User: The target is the tail fiber protein from Cleopatravirinae.

Target sequence: MISIDQVPVELSKAKGKLDNAKSDLSAFDLNAPVDKVKVFIDCIDGWVLVEHAVLRALLVDEVNKAQAAFDELDELNTLLNNTLNDALKGK

Starting nanobody, numbered sequentially: EVQLVESGGGLVQAGESLRLSCAASGSISSNANMGWYRQPPGKQREGVAAIISGKIIKYAESVKGRFAISKANAKNTVYLQMNSLRPEDTAVYYCKVSQGADDYWGQGTQVTVSS

The two are predicted to dock like this:
């Protein structure tokens, strides 16, 4: 649960995460599809080969999740700003 | 603002090796996407190799097994080791860095492979 004063910060973080996810997918798509792609896995501290289509699907899923998170925070931020603006008008 | 400086290009004979370097000025994230692209004479620019989010390495099929991309974490520098060079590898090679919504390109370095 985030506090109201953290909403702008969390929105900015969500925007950054979305932009990074889109950049990753775009960079991945600049070359023609191949069979397998090398991926570093932190928990085994090593490289593995992953099917191109599987990895691409994961990158697309990451964009979709980041978009949804951004949209939710953007809607909340808009609602909070509208509420504050109404209160400041002396209502 | 990020500026990219490529170096290491030149004229070599088929079968020889070259190592390209791309040094980034300014602040870049360790998760920035870094890669090499090339434009052969009279052809469209094509992707050669990329390190994506610091964890994914993808090569064009035509260079797989001959070229190796790497980066030096401490220097914001990406390298392309090009072994077993062929005349069809002749191109202007460009470094690209992307992070967030920003894309940065180098000015390019010429690689010419004679038979």
């Amino acid at each position: 649960m985030i506090s109201i004063d953290q909403v702008p910060v969390e929105l900015s973080k969500a925007k950054g995460k979305l932009d990074n996810a889109k950049s990753d997918l775009s960079a991945f798509d600049l070359n023609a599809p191949v069979d397998k792609v090398k991926v570093f896995i932190d928990c085994i501290d090593g490289w593995v080969l992953v099917e191109h289509a599987v990895l691409r699907a994961l990158l697309v899923d990451e964009v979709n999740k980041a978009q949804a998170a951004f949209d939710e925070l953007d809607e909340l931020n808009t609602l909070l700003n509208n509420t504050l603006n109404d209160a400041l008008k002396g209502k | 603002e990020v500026q990219l400086v490529e170096s290491g290009g030149g004229l070599v004979q088929a079968g020889e090796s070259l190592r390209l370097s791309c040094a980034a000025s300014g602040s870049i994230s360790s998760n920035a996407n870094m890669g090499w692209y090339r434009q052969p004479p009279g052809k469209q620019r094509e992707g050669v190799a990329a390190i994506i989010s610091g964890k994914i390495i993808k090569y064009a099929e035509s260079v797989k097994g001959r070229f190796a991309i790497s980066k030096a974490n401490a220097k914001n520098t990406v390298y392309l080791q090009m072994n077993s060079l062929r005349p069809e590898d002749t191109a202007v090679y460009y470094c690209k860095v992307s992070q967030g919504a920003d894309d940065y390109w180098g000015q390019g370095t010429q690689v010419t492979v004679s038979s």

Expert: Every structure and binding outcome here is a prediction from modelling, not a measurement.

User: The binder's K55, in CDR2, pairs backbones with target F40 and salt-bridges D42. Its G100, in CDR3, makes a backbone hydrogen bond to target N20. With K to R at position 55 and G to Y at position 100, is the complex more or less stable?

Expert: Much less stable, by prediction, with no reliable pose. Arginine keeps the charge, so the bulky tyrosine is the likelier problem, though neither mutation is isolated.

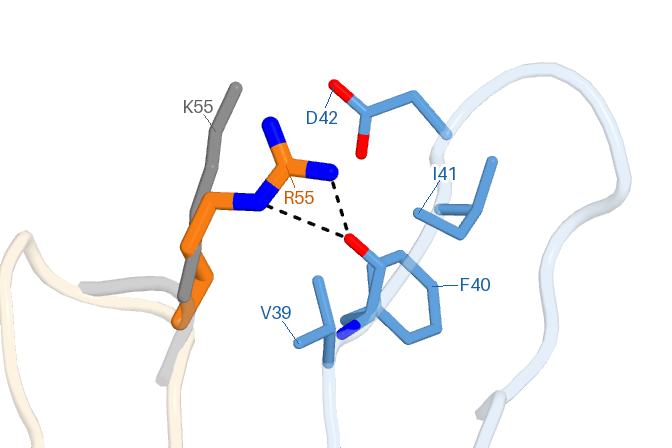
K to R at position 55 near target F40 and D42, with the old side chain gray, the new one orange and target residues blue. Only one of the repeated predictions is pictured each time, with dashes for its possible hydrogen bonds; the text counts only contacts that most of the models share.

User: Next come I to L at position 52, S to D at 53, I to L at 57 and Y to Q at 59. In the binder, I52 rests on target D24, A27 and F28, S53 grazes D24, I57 pairs backbones with K38 and touches W47, and Y59 brushes N31 and V34. Should we expect improvement?

Expert: No, expect a steep decline, with no credible placement. The new aspartate may repel target D24, but any of the four could contribute.

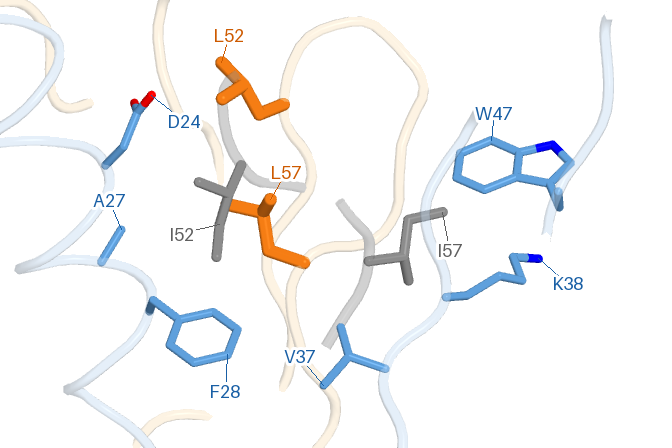
I to L at positions 52 and 57, with target D24, A27, F28, K38 and W47.

User: Judge Y to M at position 59 with A to I at 101. The tyrosine skims target N31 and V34, and the CDR3 alanine leans on D19. Does binding drop?

Expert: Yes, predicted binding drops sharply, and the pose becomes uncertain. Isoleucine may crowd the target helix, although the methionine could also matter.

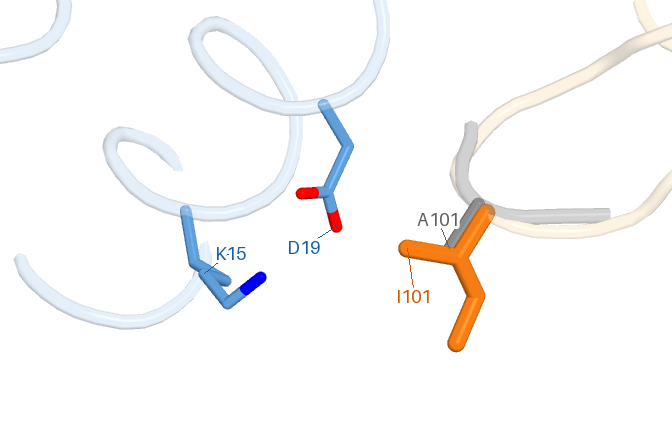
A to I at position 101, with target K15 and D19.

User: Binder I52 lies against target D24, A27 and F28, and S98 hydrogen-bonds to S23. Does I to Y at position 52 with S to Y at 98 raise, lower or preserve binding?

Expert: It lowers predicted binding greatly, leaving no dependable pose. Two large rings may not fit where smaller side chains meet the helix.

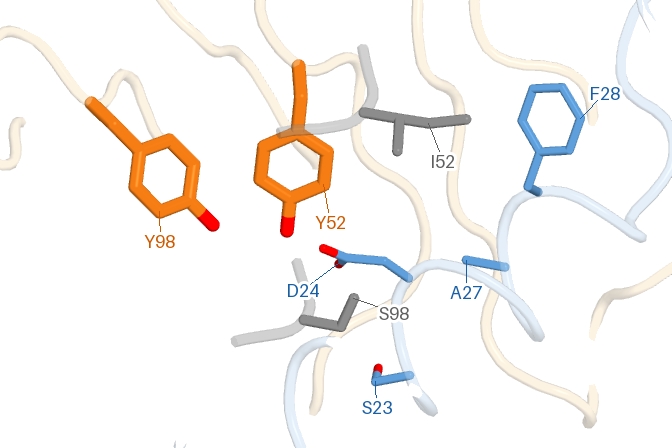
I to Y at position 52 and S to Y at 98, with target S23, D24, A27 and F28.

User: Take K to E at position 55 alone, replacing the lysine that contacts target F40 and D42. Will it bind worse?

Expert: Yes, far worse in the model, which finds no convincing arrangement. Reversing the charge probably turns attraction to target D42 into repulsion.

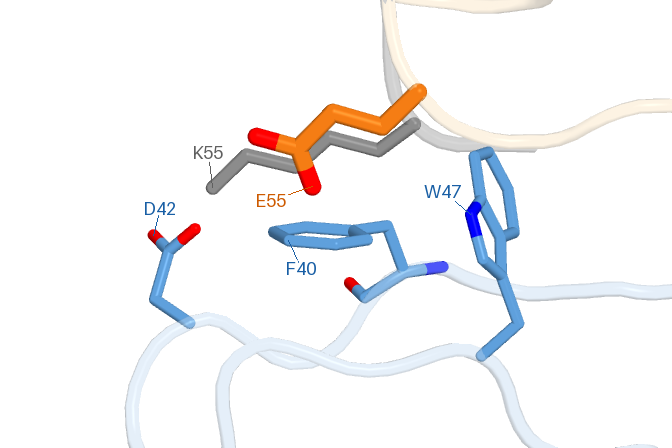
K to E at position 55, with target F40, D42 and W47.

User: Evaluate K to W at position 55 with K to I at 58 against the incumbent, the best design so far. Binder K55 bridges to target D42, while K58 rests on F28 and V37 and hydrogen-bonds to H52 and the backbones of F28 and N31.

Expert: It probably underperforms badly, and no pose is trustworthy. Both mutations remove an amine, plausibly costing a salt bridge and several hydrogen bonds.

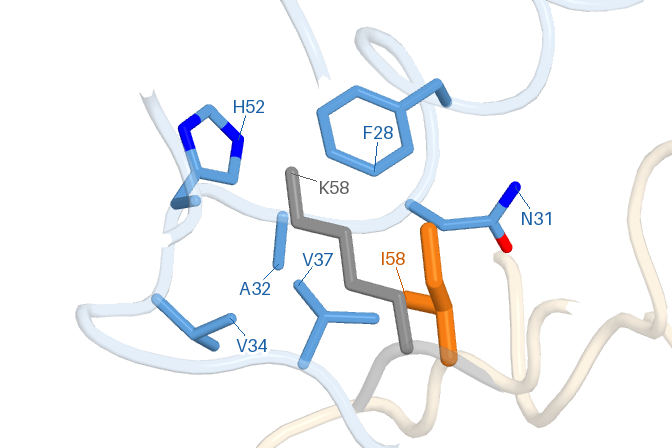
K to I at position 58, with target F28, N31, V37 and H52.

User: Binder S53 only just reaches target D24, and G100 bonds to N20 through its backbone. Would S to Y at position 53 with G to N at 100 make the complex more or less stable?

Expert: Much less stable, the prediction says, with no settled pose. Either added side chain could obstruct the fit.

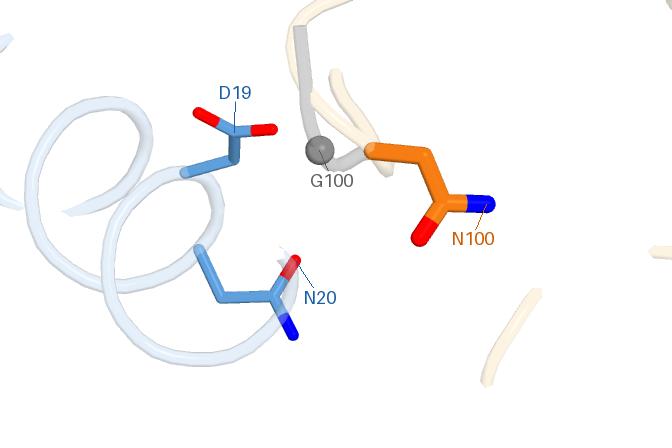
G to N at position 100, with target D19 and N20.

User: Suppose we combine K to R at position 55 with Y to S at 59. The lysine contacts target F40 and D42, and the tyrosine brushes N31 and V34. Should the binder improve?

Expert: Yes, improvement is expected, and this becomes the incumbent. Binder R55 keeps the backbone pairing and salt bridge, S59 stays a light contact, and K58 now presses on target H52. A smaller neighbour may let K58 settle, but neither mutation earns the credit alone. Arginine's tolerance here points to the tyrosine at 100 in the first variant's decline.

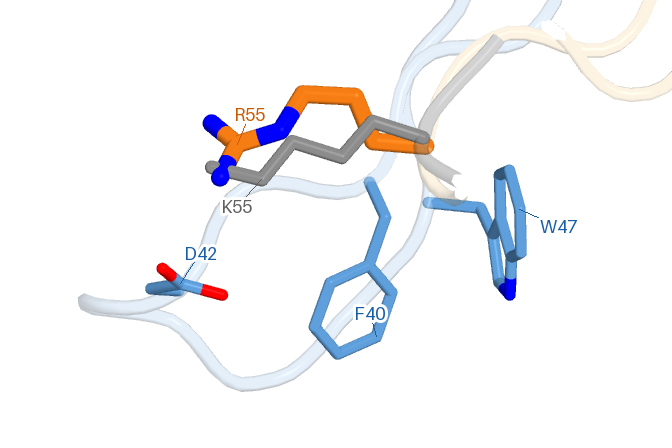
K to R at position 55, with target F40, D42 and W47.

User: Judge K to I at position 58, S to Y at 59, S to D at 98 and A to G at 101. Binder K58 bonds to target F28, N31 and H52, S59 grazes N31 and V34, S98 bonds to S23, and A101 skims D19. Does binding drop?

Expert: Yes, predicted binding falls steeply, without a reliable pose. Losing the lysine's hydrogen bonds is a plausible cause among the four mutations.

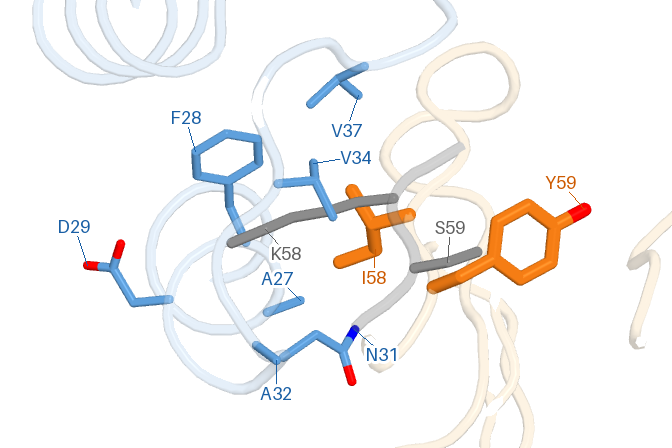
K to I at position 58 and S to Y at 59, with target F28, N31, V34 and V37.

User: Does G to L at position 100 alone raise, lower or preserve binding? The glycine's backbone bonds to target N20.

Expert: It lowers computed binding drastically, and the binder has no clear placement. This isolates position 100: the loop probably needs glycine's small size or backbone freedom to lie against the helix.

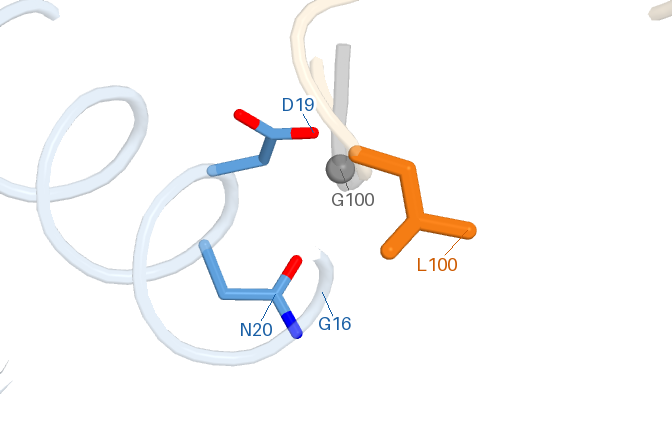
G to L at position 100, with target G16, D19 and N20.

User: Binder S53 makes only glancing contact with target D24. Will S to R at position 53 bind worse?

Expert: No, better by prediction, so it joins the incumbent. R53 lies against target D24 and forms a salt bridge. Its length and positive charge likely turn a marginal contact into a useful one.

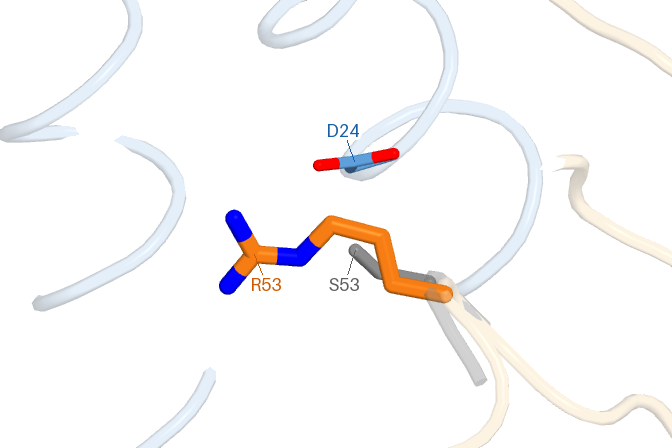
S to R at position 53, with target D24.

User: Evaluate N to K at position 33, I to D at 56, Q to D at 99 and G to N at 100. Binder N33, in CDR1, bonds to target S23 and D24, I56 nestles against F28 and L55, Q99 grazes N20 and S23, and G100 bonds to N20.

Expert: It probably falls far below the incumbent, with no credible pose. It loses the sensitive glycine and puts a charge against a hydrophobic patch, and either might suffice.

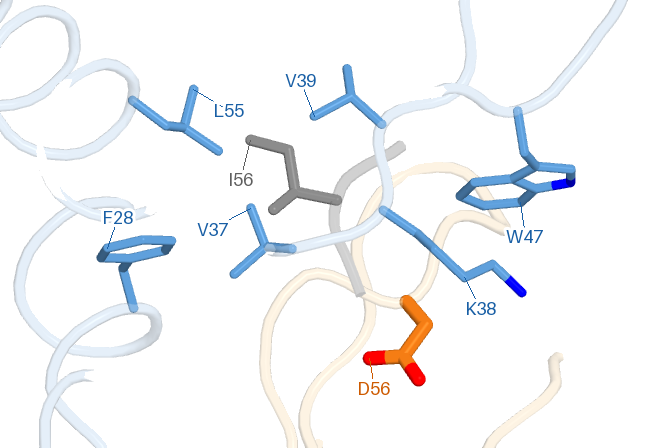
I to D at position 56, with target F28, V39 and L55.

User: Consider N to T at position 33, R to Q at 53, I to F at 57 and D to T at 103. Binder N33 bonds to target S23 and D24, R53 salt-bridges D24, I57 contacts K38 and W47, and D103 has no lasting contact. Is the complex more or less stable?

Expert: More stable, by prediction, and all four carry forward. Binder T33 bonds to target D24, Q53 to D24 and E62, and T103 to N20. F57 rests on W47, without the backbone pairing to K38.

The pose shifts as well. Binder Y37 and G47 lose their contacts around target L30, while E61 pairs backbones with L30, S59 bonds to N31 and R55 leans on V39. The wider hydrogen-bond network may outweigh the lost salt bridge, but no mutation is isolated.

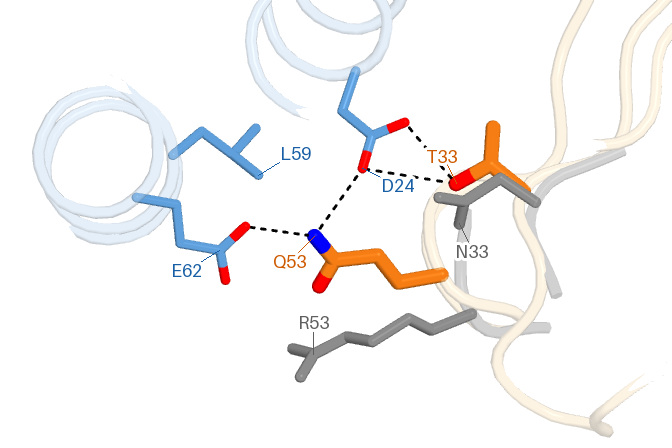
N to T at position 33 and R to Q at 53, with target D24, L59 and E62.

User: What about K to E at position 58, K to L at 96, G to R at 100 and D to Y at 102? Binder K58 bonds to target F28 and N31, K96 to S23, and the backbones of G100 and D102 to N20. Should we expect improvement?

Expert: No, expect a large decline and no dependable pose. Two hydrogen-bonding lysines disappear, and replacing G100 may be enough by itself.

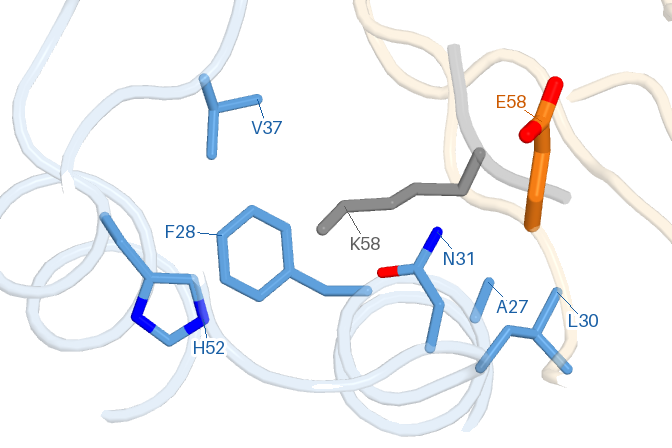
K to E at position 58, with target F28, N31 and H52.

User: Judge T to H at position 33, Q to P at 53, K to Y at 58 and A to S at 101. Binder T33 and Q53 bond to target D24, K58 holds F28 and N31, and A101 sits against K13, G16 and K17. Does binding drop?

Expert: Yes, it drops heavily in the model, and placement is uncertain. Proline cannot supply glutamine's hydrogen bonds, and the two aromatic rings may fit poorly, so the blame cannot be assigned.

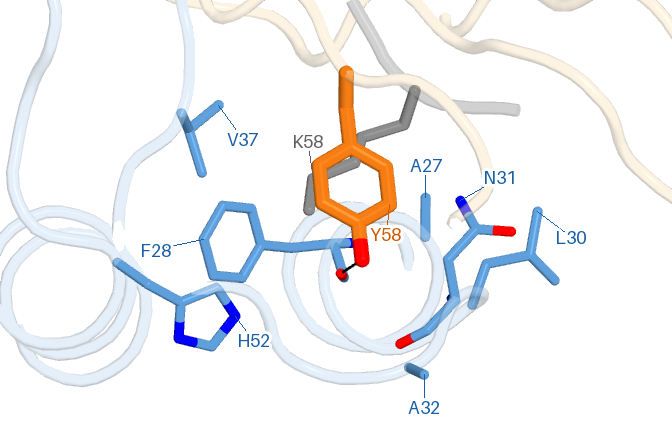
K to Y at position 58, with target F28, N31, V37 and H52.

User: Take Q to K at position 53, R to M at 55, K to L at 96 and T to Q at 103. Binder Q53 bonds to target D24 and E62, R55 contacts V39 and F40, K96 bonds to S23, and T103 to N20. Is binding raised, lowered or preserved?

Expert: Predicted binding is greatly lowered. Binder K53 salt-bridges target D24, but M55 keeps only V39, L96 loses steady contact, and Q103 merely brushes S23 and S26. Binder K58 and E61 also lose their bonds to target N31 and L30. One salt bridge apparently cannot repay so many losses.

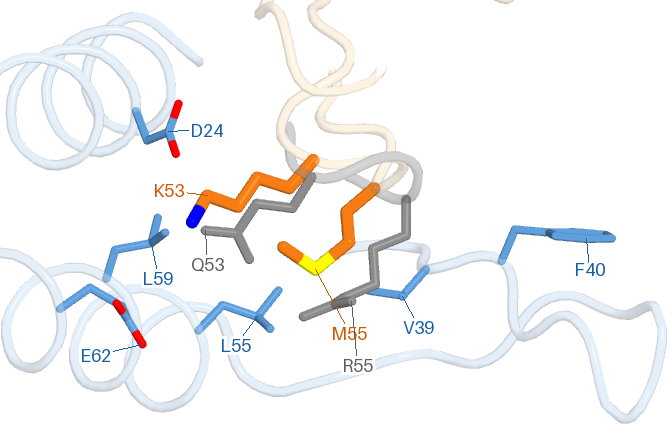
R to M at position 55 and Q to K at 53, with target D24, V39, F40 and E62.

User: Will I to L at position 52 alone bind worse? The isoleucine sits against target D24, A27 and F28.

Expert: Yes, it is predicted to be worse. Leucine touches the same three residues, so the contacts do not explain why. Isoleucine's branching near the backbone may fit better.

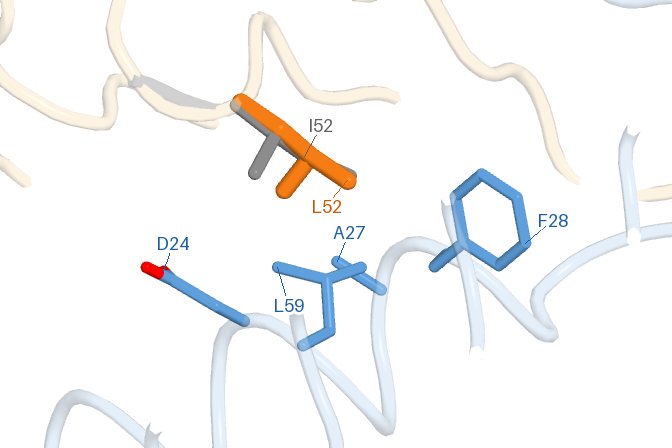
I to L at position 52, with target D24, A27 and F28.

User: Evaluate D to T at position 102 against the incumbent. The aspartate's backbone bonds to target N20.

Expert: It probably matches the incumbent, which stays. Threonine keeps the backbone bond, suggesting that the acidic side chain contributes little.

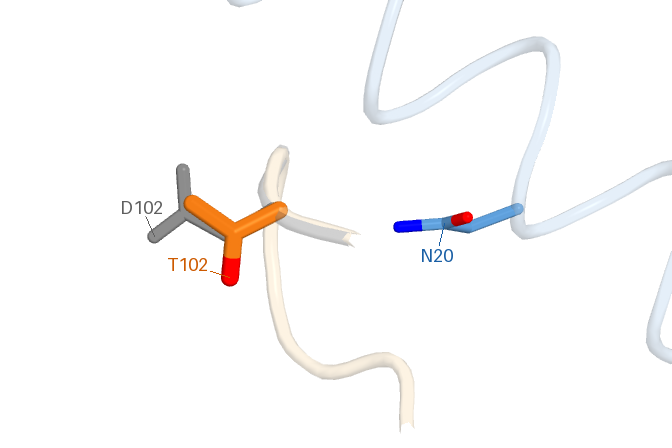
D to T at position 102, with target N20.

User: Which design is best overall?

Expert: The one carrying T33, Q53, R55, F57, S59 and T103. Its interface is modelled with confidence, and its predicted binding is far better than the starting design's.

Final sequence: EVQLVESGGGLVQAGESLRLSCAASGSISSNATMGWYRQPPGKQREGVAAIIQGRIFKSAESVKGRFAISKANAKNTVYLQMNSLRPEDTAVYYCKVSQGADTYWGQGTQVTVSS

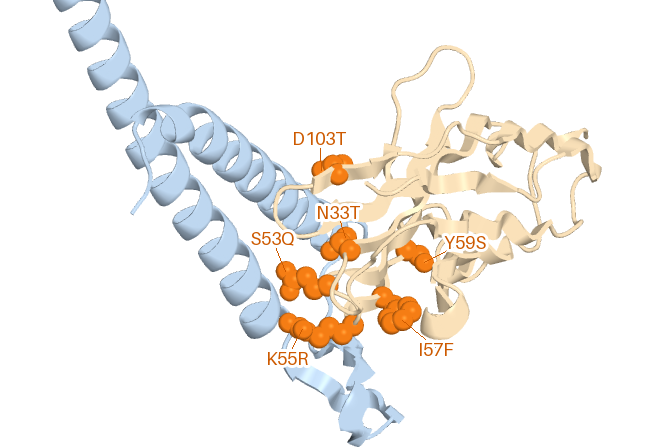
The final complex, with the target pale blue, the binder pale orange and side chains that differ from the start as orange spheres.

User: What does this target want from a binder?

Expert: The predictions favor a hydrophobic CDR2 core: binder I52 against target A27 and F28, I56 against F28 and L55, and F57 on W47. They favor a positive side chain at 55, where the backbone pairs with target F40. Binder K58 bonds to target F28 and N31, and every variant replacing it fares badly, though always alongside other mutations.

Around that core, they favor hydrogen-bond donors: threonine at 33 and arginine or glutamine at 53 for target D24, and lysine at 96 for S23. CDR3 lies close along the helix, with G100 and T103 bonding to target N20 and a small A101 beside G16. Position 102 accepts aspartate or threonine.

The clearest things to avoid, each shown by a single mutation, are giving up G100 for a bulky residue, putting an acid at 55, and swapping I52 for leucine.